# Design review: a minibinder for phosphoribosylpyrophosphate synthetase

The starting design was a 94-residue minibinder that rested its second helix and second strand against a phosphoribosylpyrophosphate synthetase from the Bacteroidota/Chlorobiota group, or possibly one domain of it. All structures here were modeled, and every effect on binding is a prediction rather than a measurement.

Target: MYTDLAEAVEELKMKGYNNLFEPDDDAFYCSKLDLREEVPNMKIVETWQFDQGTDPGDESTIYALETKDGVKGYIIISFGTHIDPRKASLIDRLLSRQQ

Starting design: SRLMTAEEIAERFAEELEKGSVEMEIELPSGERITISLSPGLEDLDDEARRALLIFLFRHEKHMFLMKAERNPEDSEFLREIIEKLREKIEELQ

Predicted complex (target, then binder):
Amino acid sequence: MYTDLAEAVEELKMKGYNNLFEPDDDAFYCSKLDLREEVPNMKIVETWQFDQGTDPGDESTIYALETKDGVKGYIIISFGTHIDPRKASLIDRLLSRQQ
Amino acid sequence: SRLMTAEEIAERFAEELEKGSVEMEIELPSGERITISLSPGLEDLDDEARRALLIFLFRHEKHMFLMKAERNPEDSEFLREIIEKLREKIEELQ
């Protein structure tokens, strides 16, 4: 079990989840690999949420992701300020498929 | 301290979220406590963007409850009741 976001990132990287994904329109993009993956080709393997402090809205969630081709990575969404609507939309589409 | 039903939890979560912030502590049958703290910043969004963000936040919290239910058999039935109520809220928004 991870105690904070930094530990979770480090541990996931040690498990091979070392590719950061960010939103690119309606897909996941990893700049390190110059790789664009559509939502149907992505699955959530682990999910961890962390409270970053005592203030409301300091929570962050890390999703460990795996593509159909076996690429392992992660994406992080923060609730500490205005939530990025593009990232929220992308993750919502992913979550709706895994129900 | 008060124990909330699954319906009361889902209704309070929905009510607080639509007002722009959630601050809740939930006690599970096992005695474990869950804290939810969200401040999504809804004031500057048009109706469509606001609805989309709310759907995501309901689905996100539903997912977190599901993960906890899978990890904690003792609390699973209660958590799945909350999950079902949240699913109903998502359908109402869509």

Along the binder's helix, L53, F56 and L57 covered a hydrophobic target patch around I77, F79 and I83. Binder R59 formed a salt bridge with target D92, while binder H60 and H63 hydrogen-bonded to target T61 and T47, respectively. On the binder's strand, S37 and L38 met target G57, E59 and F79.

Each mutant was made from, and compared with, the parent sequence, meaning the best design up to that point.

## K19E and F58L

Neither K19, in the binder's first helix, nor F58, in its second, had a lasting target contact. Carrying both replacements, the binder was predicted to attach more firmly, and this mutant became the parent sequence. The new residues also stayed clear of the target, so contacts did not explain the gain.

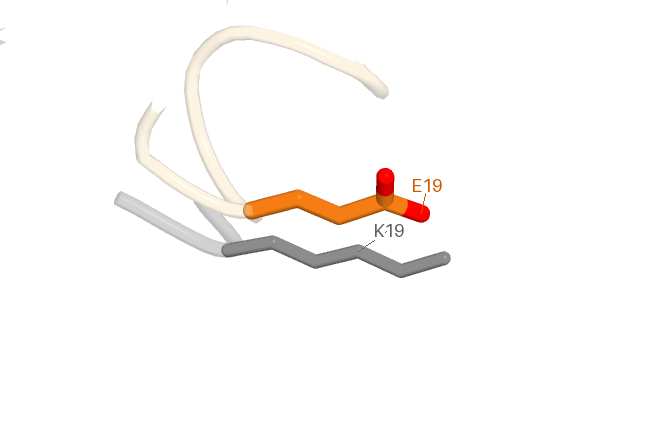
K19E is shown with the old side chain gray and the new one orange; target residues, blue in other close-ups, are too distant to appear. Throughout, dashed lines are the polar contacts of just the one model drawn; the text goes by what most predictions agree on, which may be fewer bonds.

## L53A and M67K

On the interface helix, L53 rested against target I83, and M67 grazed target T47. The predicted affinity of this mutant trailed far behind that of the parent sequence. No reliable bound arrangement emerged. Alanine may have left I83 uncovered, but the lysine could also have contributed.

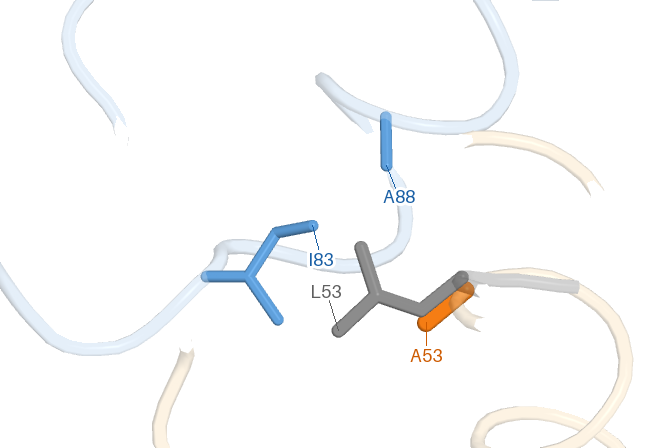
L53A is shown with target I83 and A88.

## R59D

Binder R59 lay along D92, L95 and S96 of a target helix, pairing its charge with D92. In the R59D mutant, predicted recognition of the target was far poorer. Aspartate put a negative charge beside D92, probably turning attraction into repulsion, and binder L57 lost contact with target I83.

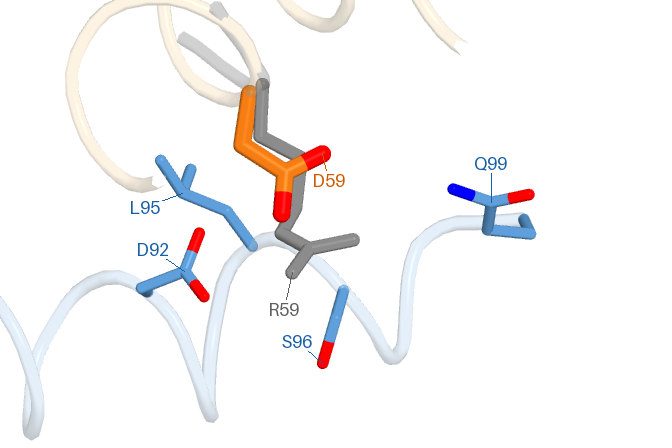
R59D is shown with target D92, L95, S96 and Q99.

## H63F

Binder H63 hydrogen-bonded to target T47 and nestled against it and L95. H63F was predicted to leave the design a much poorer binder. The complex could not be modeled with confidence. Phenylalanine keeps a ring but lacks histidine's nitrogens, which suggested that the hydrogen bond mattered.

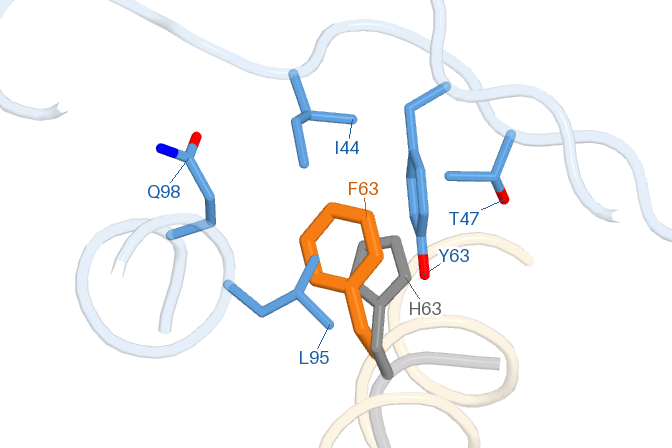
H63F is shown with target I44, T47, Y63, L95 and Q98.

## H63D and R71K

Binder H63 spanned target T47 and L95, while R71, farther along the helix, leaned on target W48. Together, the replacements were expected to weaken binding severely. The mutant found no dependable placement. Aspartate is polar but may have lacked histidine's reach and packing surface, although its effect was not separated from that of R71K.

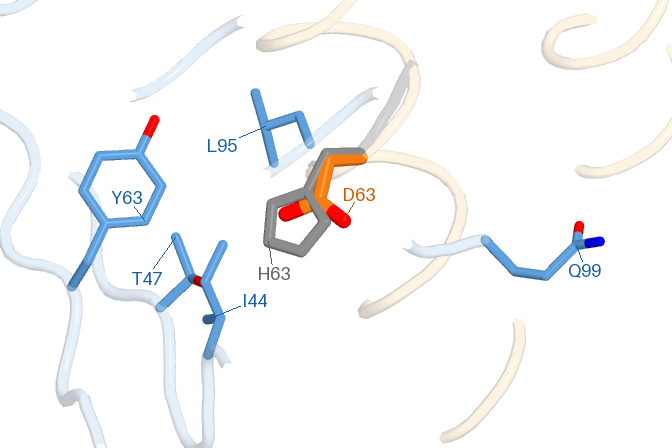
H63D, laid onto the earlier design's pose, is shown with target I44, T47, Y63, L95 and Q99.

## M67Q

Binder M67 only brushed T47, on a target strand. The binder with M67Q was predicted to outbind the parent sequence, and the replacement was carried forward. Glutamine settled against T47 and hydrogen-bonded to its backbone, a likely source of the gain, since an amide suits exposed backbone better than methionine does. Elsewhere, binder F56 reached target L95 and binder K62 bonded to target Q99, while binder H60 lost its bond to target T61.

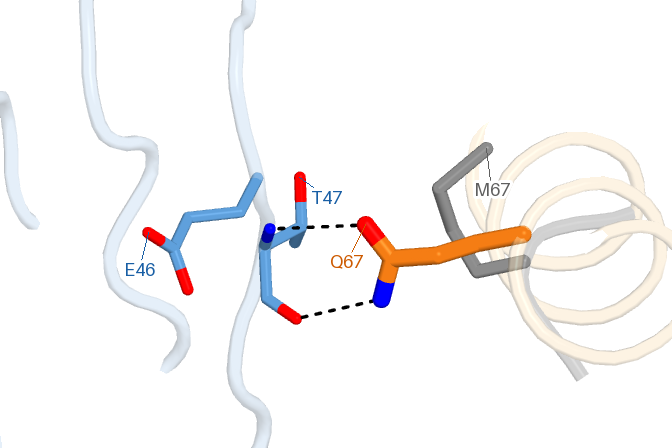
M67Q is shown with target E46 and T47.

## H60I

In the new parent sequence, binder H60 hydrogen-bonded to target Q49 and Y63 and touched T61 and F79. Carrying H60I, the binder was predicted to attach far less firmly. Its position on the target became uncertain. Isoleucine's branched, nonpolar side chain probably fitted this partly polar site badly.

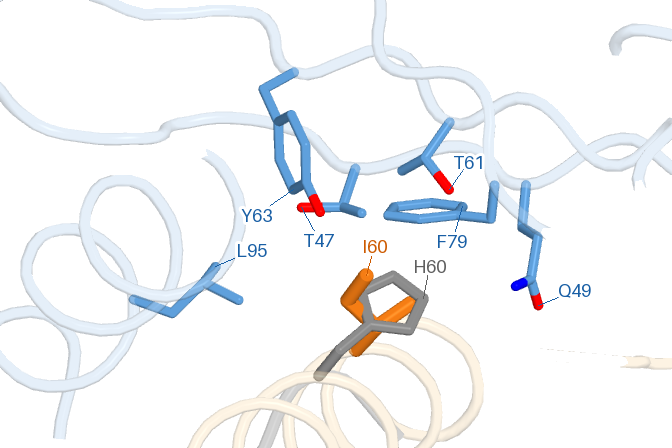
H60I is shown with target T47, Q49, T61, Y63, F79 and L95.

## S37D and H60Y

On the binder's strand, S37 bonded to the backbone of target G57; on its helix, H60 bonded to target Q49 and Y63. The computed affinity conferred by this pair fell far below that of the parent sequence.

Binder Y60 bonded to target Q49 and T61 but not Y63, and binder D37 traded the G57 bond for one from its own backbone to target E59. Binder F56 lost target I77 and L95. The larger tyrosine may have displaced its neighbors, or aspartate may have suited the acidic surroundings poorly.

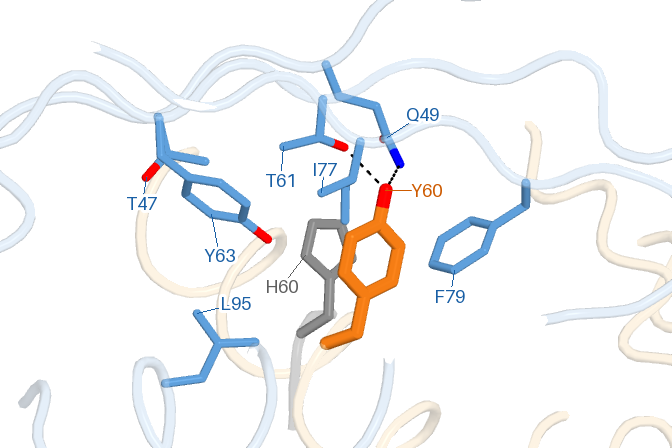
H60Y is shown with target residues including Q49, T61, Y63, I77 and F79.

## S39T

S39, in a binder loop, skimmed target G57, F79, G80 and T81. In the S39T mutant, predicted recognition was about equal to that of the parent sequence, which was retained. Threonine touched target P56, apparently too peripheral a contact to matter.

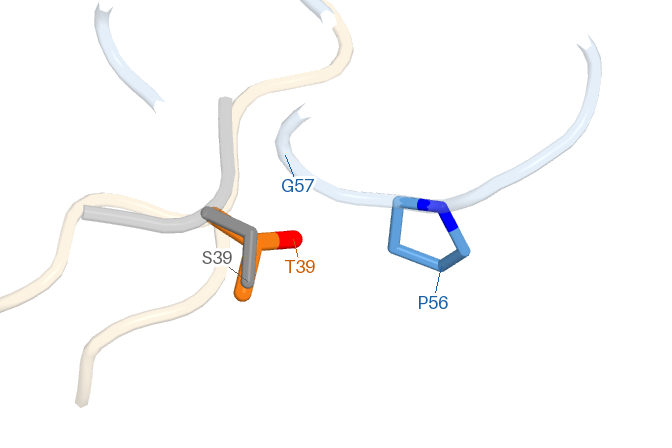
S39T is shown with target P56 and G57.

## K62M

Binder K62 lay against the target's terminal Q99 and hydrogen-bonded to it. K62M was predicted to leave binding essentially unchanged and was not adopted. Methionine kept the packing without the bond, suggesting that this bond was worth little.

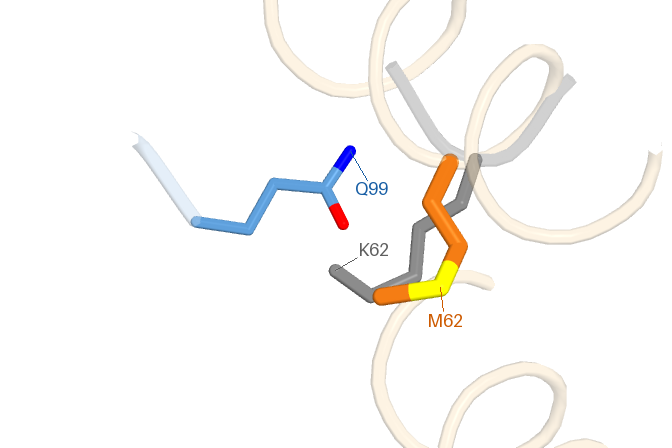
K62M is shown with target Q99.

## P40I and F56W

Binder loop residue P40 lightly touched the target loop around F79, while binder F56 sat among target I77, F79, A88, I91, D92 and L95. The replacements were expected to weaken binding greatly. No convincing complex resulted. Tryptophan may have overfilled the pocket, and losing proline may have loosened the binder's loop.

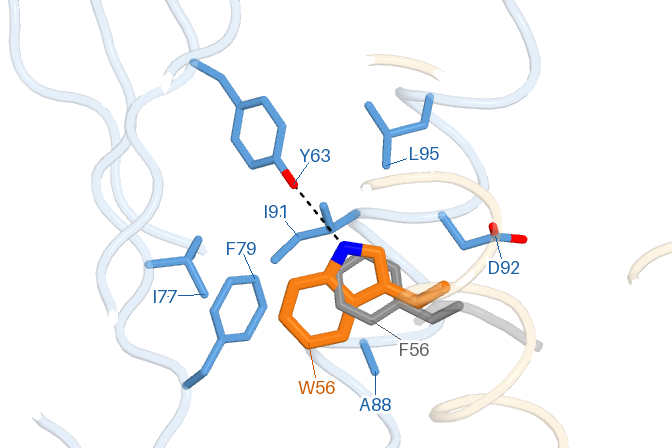
F56W is shown with target Y63, I77, F79, A88, I91, D92 and L95.

## E61K and M64Q

On the interface helix, E61 grazed target Q49 and M64 covered target T47. The binder with both replacements was predicted to underperform the parent sequence by a wide margin. Binder Q64 hydrogen-bonded to target Q49, E59 and T61 but left T47, and binder H60 lost its bond to Q49. The new bonds may not have repaid those losses, though the charge reversal at position 61 could also have hurt.

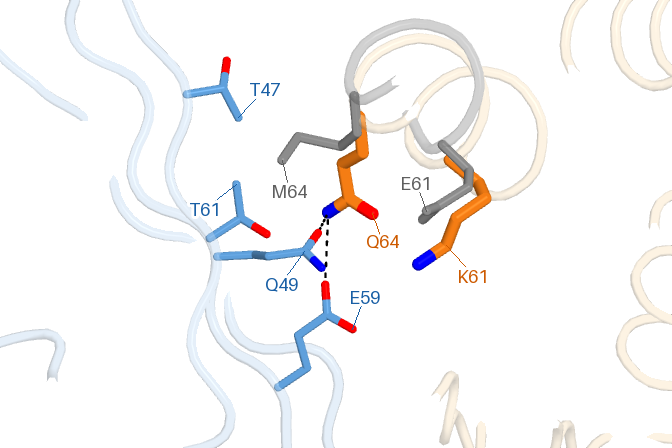
M64Q and E61K are shown with target T47, Q49, E59 and T61.

## L38M

L38, on the binder's strand, pressed against target F79. Carrying L38M, the binder was predicted to attach about as firmly, and leucine was kept. Methionine left F79 and only brushed target Q49 and E59, so that packing appeared dispensable.

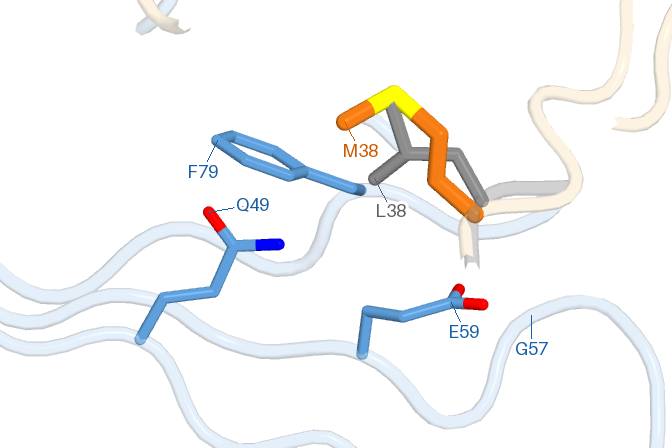
L38M is shown with target Q49, G57, E59 and F79.

## I55M

I55, on the interface helix, made only glancing contact with target D92. The predicted affinity conferred by I55M trailed that of the parent sequence badly. Methionine touched D92 just as lightly. Binder K62 lost its bond to target Q99, but K62M had tolerated that loss, so the contacts left this result unexplained.

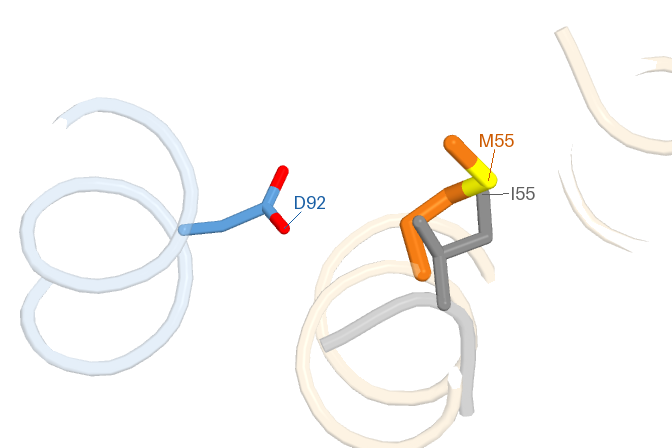
I55M is shown with target D92.

## S39F

Binder S39 sat loosely beside target G57 and the F79 loop. In the S39F mutant, predicted recognition was roughly level with the parent sequence, and serine stayed. The ring lay on target P56 and G57; as with threonine, extra contact here seemed to add little.

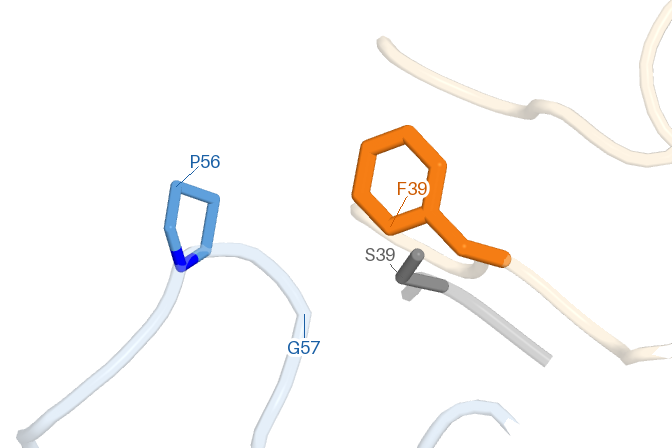
S39F is shown with target P56 and G57.

## L53Y

Binder L53 rested on target I83. L53Y was predicted to make the design a far poorer binder. Tyrosine reached both I83 and A88 on the target, but binder L57 lost I83 and binder K62 lost its Q99 bond. The bulkier ring probably disturbed the neighboring hydrophobic packing.

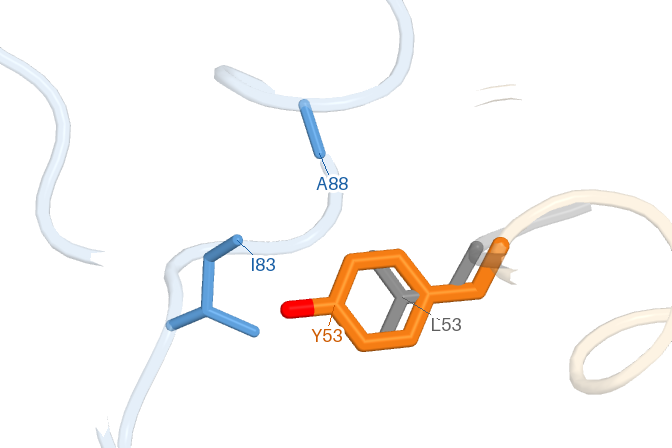
L53Y is shown with target I83 and A88.

## L57Q and Q67F

Binder L57 covered target F79 and I83, and binder Q67 bonded to the backbone of target T47. This pair was expected to weaken binding sharply. Modeling gave no trustworthy complex. Either replacement could have been responsible, since one put an amide on a hydrophobic patch and the other removed a hydrogen-bonding side chain.

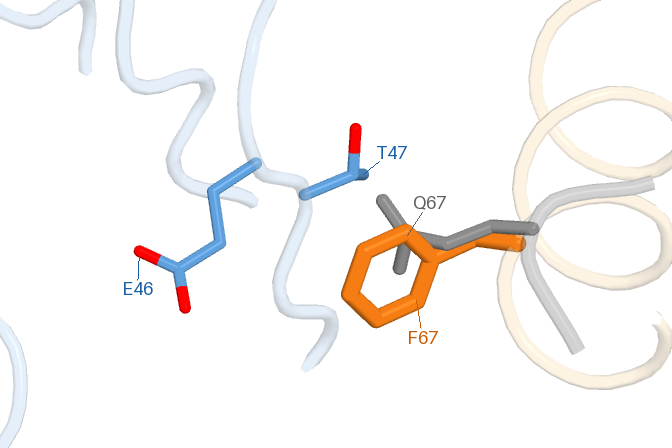
Q67F is shown with target E46 and T47.

## The resulting design and the target's preferences

The best design carried K19E, F58L and M67Q. It was predicted to bind better than the starting design, with a confidently modeled interface.

Final sequence: SRLMTAEEIAERFAEELEEGSVEMEIELPSGERITISLSPGLEDLDDEARRALLIFLLRHEKHMFLQKAERNPEDSEFLREIIEKLREKIEELQ

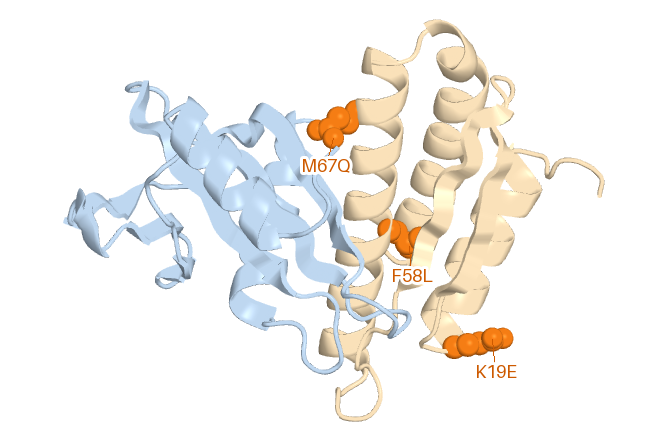
The final complex is shown with the target pale blue, the binder pale orange and the side chains that differ from the start as orange spheres.

The predictions favored a binder helix whose contact face ran from hydrophobic to polar. Leucines at 53 and 57 and phenylalanine at 56 suited the target patch around F79, I83 and I91, and arginine at 59 complemented target D92. Farther along, the preferred binder residues were hydrogen-bonding histidines at 60 and 63, methionine at 64 against target T47, and glutamine at 67 for the T47 backbone. The evidence for positions 56, 57 and 64 came only from paired replacements.

Binder positions 38, 39 and 62 tolerated the replacements tried, without predicted benefit. The predictions argued against a negative charge facing target D92, nonpolar substitutes for either histidine, tyrosine at 53 and, for unclear reasons, methionine at 55. They also disfavored mutants that gained contacts while stripping the established packing from binder F56, L57 or M64.